User: The target is the tRNA threonylcarbamoyladenosine biosynthesis protein TsaE from the Parcubacteria group.

Target sequence: MMKILEIKTKGEKETKKVAEMFGREILTLKISKAVAIGLEGDLGAGKTTFAKGFAKGLGIKEEMKSPTFILMRVFRIPRIKNQESRIRHFLHFDAYRIDSAREFASLGFEDFLKDAENILLVEWSDKIKKILPKNYFLFRFKHLGKNNRLITLFA

Starting minibinder: KTKKYKFKINEEEYKKFKKDKKNTKPKPLFVIEMDDDDDLDDDEDKYIRLMIRFILVNLIIKVFGDLSDDDFKKLIKLFKKLKKLLKKIKKKNQ

Co-folded model of the target and the binder:
Amino acid sequence: MMKILEIKTKGEKETKKVAEMFGREILTLKISKAVAIGLEGDLGAGKTTFAKGFAKGLGIKEEMKSPTFILMRVFRIPRIKNQESRIRHFLHFDAYRIDSAREFASLGFEDFLKDAENILLVEWSDKIKKILPKNYFLFRFKHLGKNNRLITLFA
Amino acid sequence: KTKKYKFKINEEEYKKFKKDKKNTKPKPLFVIEMDDDDDLDDDEDKYIRLMIRFILVNLIIKVFGDLSDDDFKKLIKLFKKLKKLLKKIKKKNQ
């Protein structure tokens, strides 16, 4: 995977804002396959904040909470003006409590990857690397001290 | 001055990314430093949005294979727009 983008943010607000921009922009694109997004990083490094912002950018108004104990939540993406994408569903996964990728596969993760209407966002995606597609968007989160975060996009 | 946003395009790495199959260099293609989004002017906000769109188009093409004529034209226009807007932002911050 290649390092594409580095983002330094000084607070939760900026992390959420950049994630919102990603969510808004992805809907403007022609996409013929499911989109997989992995989030990696230590606890409190900004993964859930990013997921909340991204969902907001998709137009999802429901309160976003990490599905740590239920493993997955599914949201319908409202249609926006000038939307060229086929994307209609946002699937938010949290692999924090998963002991093996096989447990996660039992949720039907690989089947969701076959549906071009789906965006899949996986917190703690390093725990399920074996079932992630070869090409996906990886965001890695690191603490830089205080409220500063480094968010690195790989693809 | 108290708050500064840093934006960078690594044009040499982008040329390699576009031409080459693999690039293992550690340097990123793009850099953003965000201090406070309330301080973003219209040009800076637009730059970040366009850069994200540019990145997403490149990645979608790479994942899905062939680049359509329309996709290629969009990429060239976006890249030129990004460079022009970045120069404008840098002049304003001098």
């Amino acid at each position: 995977m290649m390092k594409i983008l580095e983002i330094k943010t000084k607070g939760e607000k900026e992390t959420k804002k950049v994630a919102e921009m990603f969510g808004r922009e992805i809907l403007t694109l022609k996409i013929s396959k499911a989109v997989a997004i992995g989030l990696e990083g230590d606890l409190g490094a900004g993964k859930t904040t990013f997921a909340k912002g991204f969902a907001k950018g998709l137009g999802i108004k429901e309160e976003m909470k990490s599905p740590t104990f239920i493993l997955m939540r599914v949201f319908r993406i409202p249609r926006i003006k000038n939307q060229e994408s086929r994307i209609r569903h946002f699937l938010h996964f949290d692999a924090y409590r998963i002991d093996s990728a096989r447990e996660f596969a039992s949720l039907g993760f690989e089947d969701f990857l076959k549906d071009a209407e789906n965006i899949l966002l996986v917190e703690w995606s390093d725990k399920i690397k074996k079932i992630l597609p070869k090409n996906y968007f990886l965001f890695r989160f690191k603490h830089l001290g205080k409220n500063n975060r480094l968010i690195t996009l790989f693809a | 001055k108290t708050k500064k946003y840093k934006f960078k395009i690594n044009e040499e790495e982008y040329k390699k990314f576009k031409k080459d199959k693999k690039n293992t260099k550690p340097k990123p293609l793009f850099v953003i430093e965000m201090d406070d989004d309330d301080d973003l002017d219209d040009d800076e906000d637009k730059y970040i949005r366009l850069m994200i769109r540019f990145i997403l188009v490149n990645l979608i093409i790479k994942v899905f294979g062939d680049l359509s004529d329309d996709d290629f034209k969009k990429l060239i226009k976006l890249f030129k727009k990004l460079k022009k807007l970045l120069k404008k932002i840098k002049k304003k911050n001098q």

Advisor: Every structure and binding effect discussed here is predicted, not measured.

User: Is D37Q something I'd regret ordering, binding-wise?

Advisor: Not really; predicted binding is about the same. The binder's loop residue Asp37 rests against target Lys13 but near the like-charged Glu14. Glutamine makes no steady contact, so losing the packing may offset removing the repulsion. The starting sequence remains the working design.

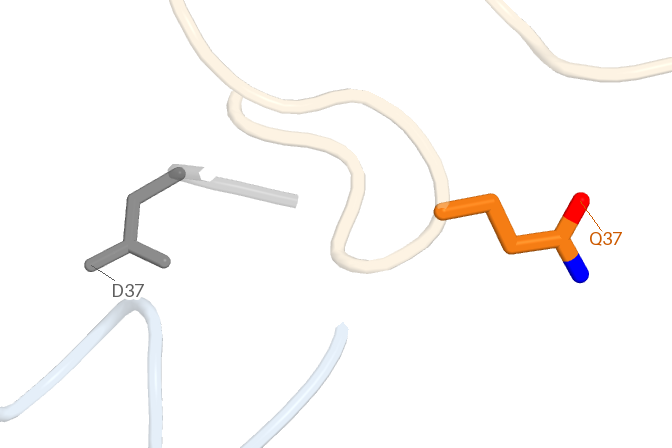
D37Q, with the old binder laid onto the new pose and no target residue near enough to draw; close-ups show old side chains gray, new ones orange and target residues blue. Only one of the repeated predictions is pictured each time, with dashes for its possible hydrogen bonds; the text follows the consensus of the predictions, so the two can differ.

User: Say we engineer R53K into the binder. Gain, loss, or no real change?

Advisor: No real change is predicted. Arg53, on the binder's second helix, forms a salt bridge with target Glu25. Lysine gives that up and leans on target Leu29, suggesting the bridge is dispensable. Arg53 stays.

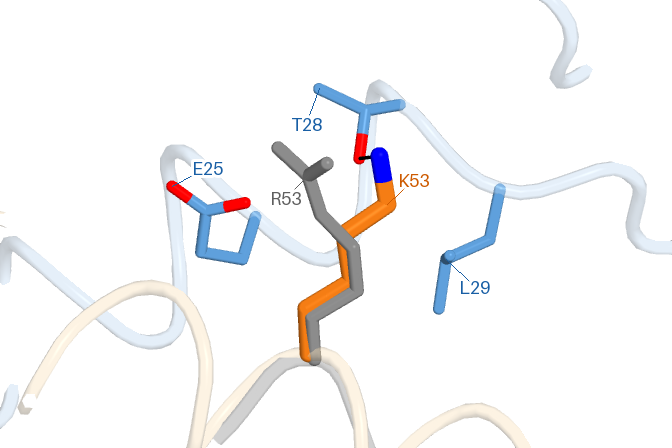
R53K with target Glu25, Thr28 and Leu29.

User: Relative to the working design, would D45Q with L56E be expected to raise or lower binding?

Advisor: Lower it, the predictions say. Both sit on the second helix: Asp45 only grazes target Met21, while Leu56 nestles among target Phe22, Glu25, Ile26, Leu29 and Phe137. The variant has no reliable pose. A negative charge in that mostly greasy pocket is the likelier culprit, though this step cannot separate the mutations. Neither is kept.

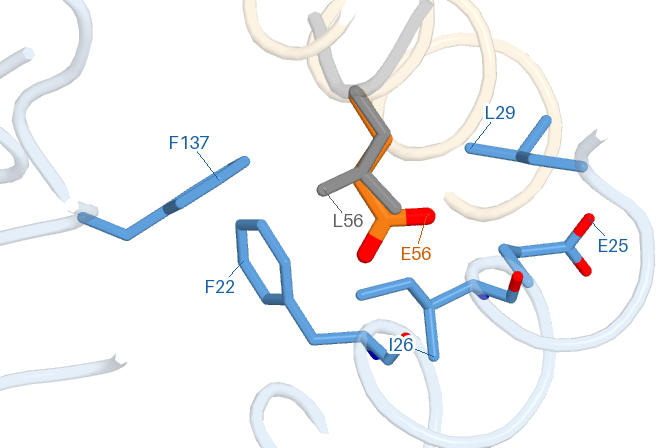
L56E with target Phe22, Glu25, Ile26, Leu29 and Phe137.

User: Does I52P improve predicted binding?

Advisor: No, predicted binding is far worse. Ile52 lies against Met21, Phe22 and Glu25 on the target's helix, and the proline variant cannot be placed with confidence. Proline lacks the backbone NH that helical hydrogen bonding needs, so it probably distorts the binder's second helix as well as removing packing. Ile52 stays.

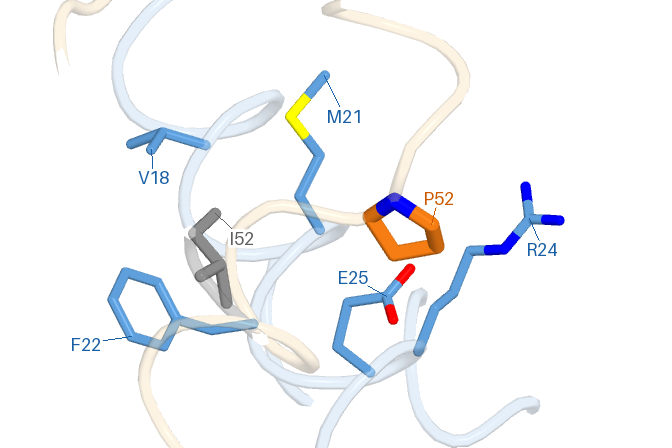
I52P, laid onto the earlier design's pose, with target Val18, Met21, Phe22, Arg24 and Glu25.

User: Is I48N predicted to strengthen binding?

Advisor: No, it is expected to weaken it. Ile48, one helical turn earlier, covers target Met21. With asparagine the binding pose is uncertain; a polar amide is presumably a poor partner for methionine's nonpolar side chain. The mutation is dropped.

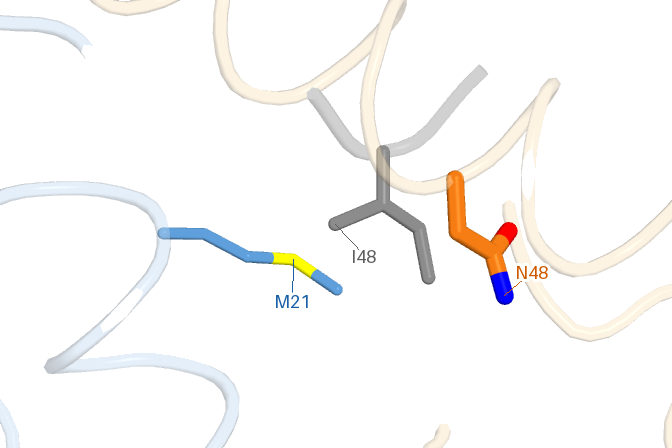
I48N with target Met21.

User: Would I regret ordering I48L?

Advisor: No, it improves predicted binding. Leucine still covers target Met21, and its different branching may suit the helix better. Elsewhere, binder Asp45 gains a salt bridge with target Lys17 and binder Asp37 escapes target Glu14, although some hydrophobic contacts are traded. I48L enters the working design.

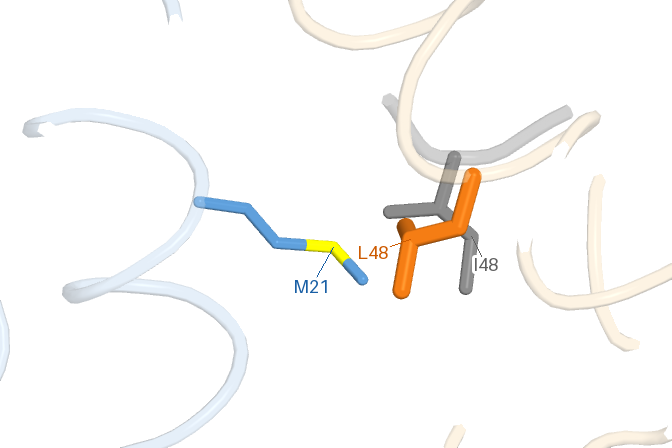
I48L with target Met21.

User: Say we add M34L. Gain, loss, or no real change?

Advisor: A predicted gain. Met34, on the binder's edge strand, makes backbone hydrogen bonds with target Lys8 and Lys10 and touches Glu14, Lys17 and Val18. Leucine keeps the bonds and only the Glu14 contact, while binder Phe30 picks up target Leu5. These contacts don't clearly explain the gain. M34L is carried forward.

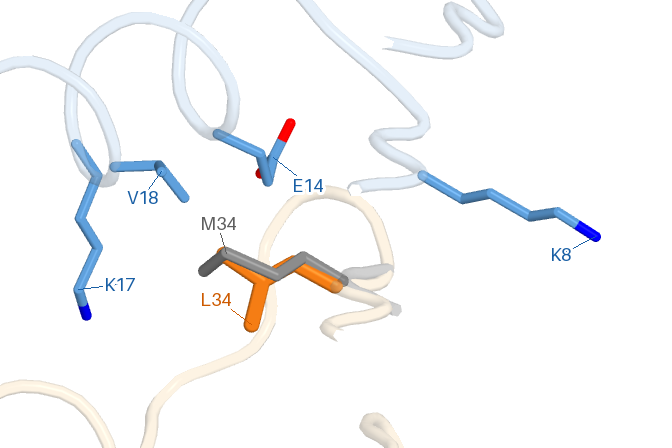
M34L with target Lys8, Glu14, Lys17 and Val18.

User: Would L48S with L59A be expected to raise or lower binding?

Advisor: Lower it, and the predicted drop is large. Serine hardly reaches target Met21, which Leu48 covered. Leu59, farther along the second helix, contacts Ile4, Phe137 and Leu153 on the target's strands; alanine retains only Phe137. Stripping two hydrophobic patches plausibly explains the loss, but each mutation's share is unknown. Both leucines stay.

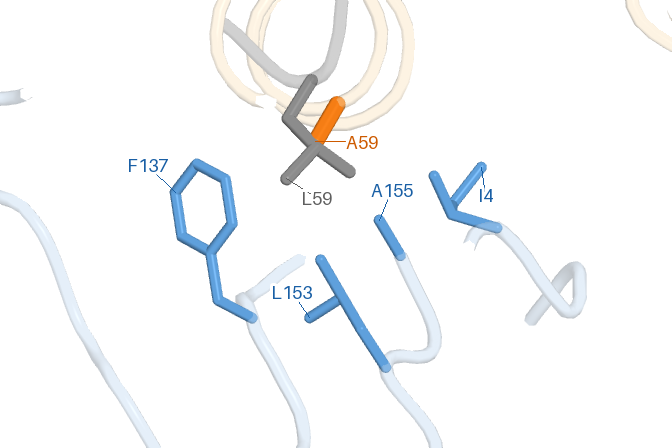
L59A with target Ile4, Phe137, Leu153 and Ala155.

User: Does L59Q improve modelled binding?

Advisor: No, it makes predicted binding worse. Glutamine touches target Phe137 and Ala155 but loses Ile4 and Leu153. Binder Ile55 takes up those two contacts, yet burying an amide on this nonpolar surface probably costs more. The working design is unchanged.

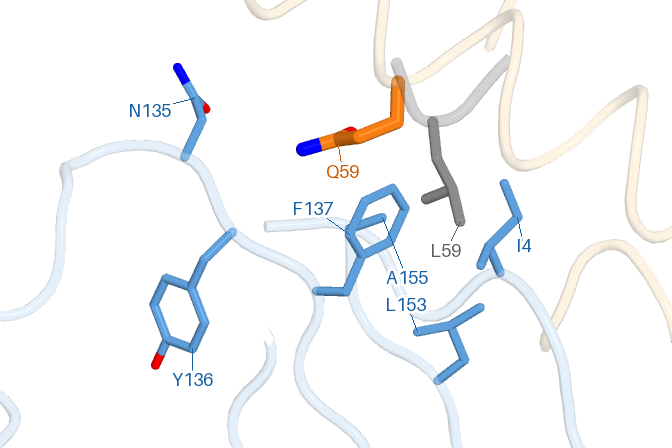
L59Q with target Ile4, Asn135, Tyr136, Phe137, Leu153 and Ala155.

User: Is R53K together with F64Q expected to strengthen binding?

Advisor: No, the pair is predicted to weaken it. Lys53 again loses the bridge to target Glu25. Phe64, late in the second helix, rests on target Ile31 and Lys33; glutamine keeps Ile31, loses Lys33 and hydrogen-bonds to Ser32. R53K alone was about neutral in the starting design, so suspicion falls on losing the aromatic ring. Neither is kept.

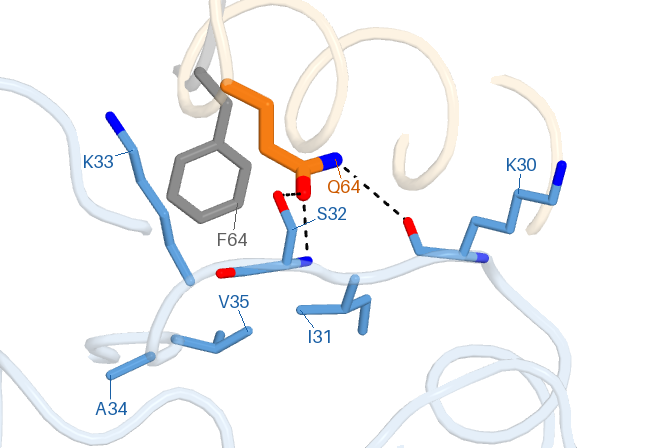
F64Q with target Lys30, Ile31, Ser32, Lys33, Ala34 and Val35.

User: Is L29P an order I'd regret?

Advisor: Not really; modelled binding barely moves. The binder's Leu29, in the loop before its edge strand, touches target Met2 and Ile4 and makes a backbone hydrogen bond with Ile4. Proline keeps only the Ile4 packing, suggesting this end of the pairing is forgiving. Leucine stays.

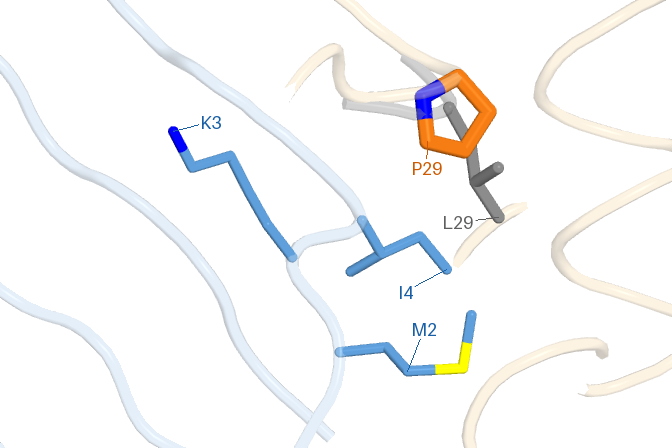
L29P with target Met2, Lys3 and Ile4.

User: Say we engineer in D35K. Gain, loss, or no real change?

Advisor: No real change is expected. Asp35, in the loop after the binder's strand, forms a salt bridge with target Lys10. Lysine merely brushes Lys10 and Glu14. Water may screen this ion pair, leaving it worth little. Asp35 stays.

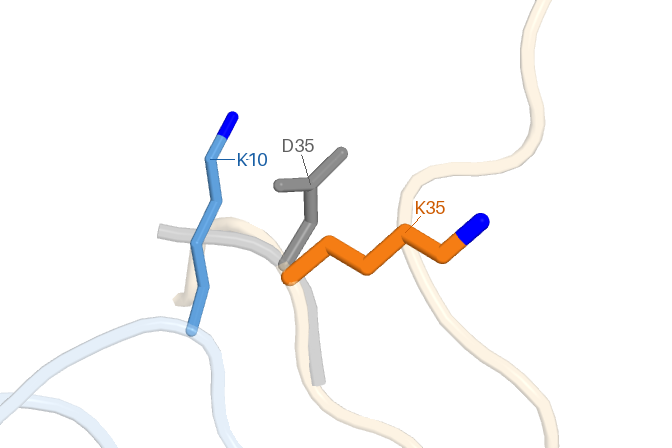
D35K with target Lys10.

User: Would E33G with F64G be predicted to raise or lower binding relative to the working design?

Advisor: Lower it sharply, by prediction. The binder's strand residue Glu33 lies against target Lys8, and Phe64 against target Ile31 and Lys33. The glycines barely reach Lys8 and Lys33, respectively. Glycine may also loosen both strand and helix, and the two mutations' effects can't be separated. Both are discarded.

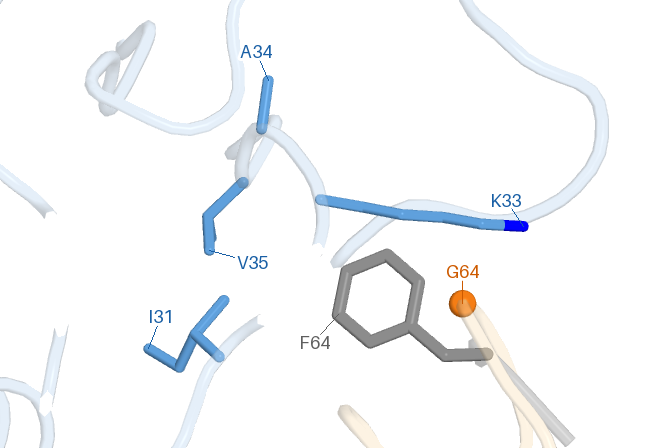
F64G with target Ile31, Lys33, Ala34 and Val35.

User: Does V57L with D70E improve computed binding?

Advisor: Yes, it is predicted to. On the second helix, Leu57 touches target Leu29 as valine did. Position 70, on the third helix, has no steady target contact with either residue. Binder Phe64 gains target Val35 and binder Arg49 gains Met21, while binder Leu56 loses target Leu29. The helix may sit better, but neither mutation can be credited alone. Both join the working design.

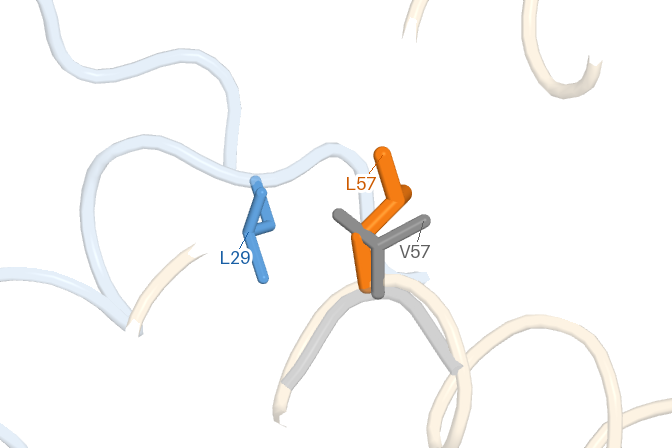
V57L with target Leu29.

User: Is F64N expected to strengthen binding?

Advisor: No, modelled binding weakens. Phe64 now spans target Ile31, Lys33 and Val35. Asparagine trades these for hydrogen bonds to Ser32 and the Lys30 backbone. As with glutamine, polar bonds seem a poor substitute for the ring's packing, and here the mutation stands alone. Phe64 stays.

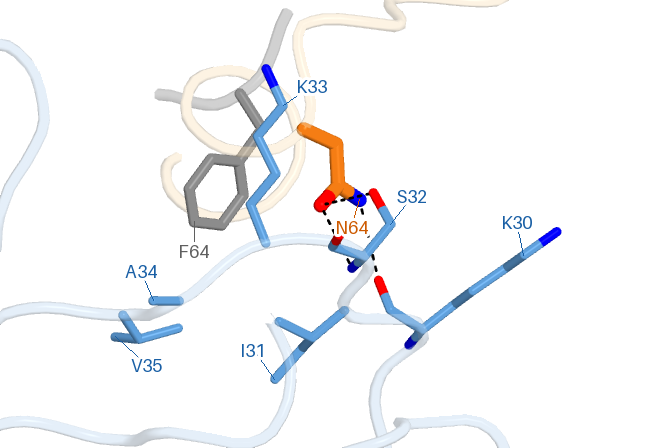
F64N with target Lys30, Ile31, Ser32, Lys33, Ala34 and Val35.

User: Would I regret ordering L59Q in the current working design?

Advisor: Probably; predicted binding gets worse. Leu59 now contacts target Ile4, Phe137, Leu153 and Ala155, and glutamine holds only Phe137 and Ala155. The same result in two backgrounds suggests this site prefers a nonpolar side chain. Leu59 stays.

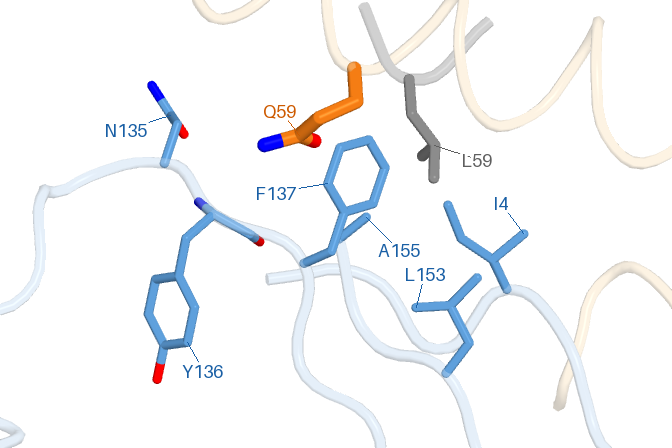
L59Q with target Ile4, Asn135, Tyr136, Phe137, Leu153 and Ala155.

User: Which design comes out best, and what does this target want?

Advisor: The best carries M34L, I48L, V57L and D70E. It has a confidently modelled interface and is predicted to bind far better than the start.

Final sequence: KTKKYKFKINEEEYKKFKKDKKNTKPKPLFVIELDDDDDLDDDEDKYLRLMIRFILLNLIIKVFGDLSDEDFKKLIKLFKKLKKLLKKIKKKNQ

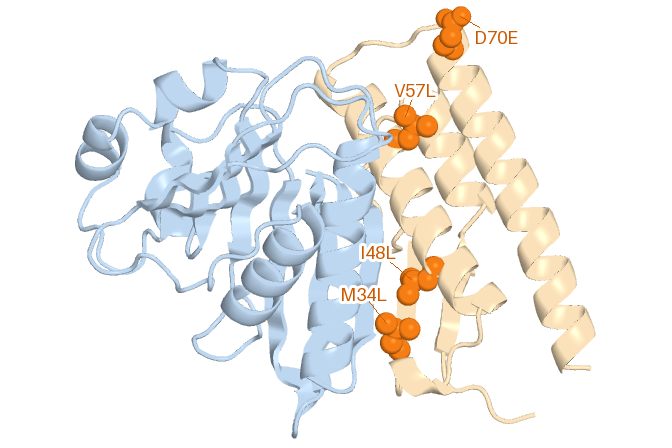
The final complex, with the target pale blue, the binder pale orange and side chains that differ from the start as orange spheres.

The predictions favor an edge strand paired with the target, alongside a helix with a hydrophobic face. Binder Phe30, Ile32 and Leu34 make backbone hydrogen bonds along target Ile4, Glu6, Lys8 and Lys10, with leucine preferred over methionine at 34.

On the helix, they favor leucine at 48 over target Met21, isoleucine at 52 against Met21 and Phe22, leucine at 59 on the Ile4, Phe137 and Leu153 patch, and phenylalanine at 64 across Ile31, Lys33 and Val35. Leu56, against target Phe22 and Ile26, and Leu57, against target Leu29, look suitable too, though both were tested only in paired mutations.

Charged contacts from binder positions 35, 37 and 53 appear to matter less. The predictions argue against proline within the helix and against small or polar residues at its hydrophobic anchors, even when these add hydrogen bonds.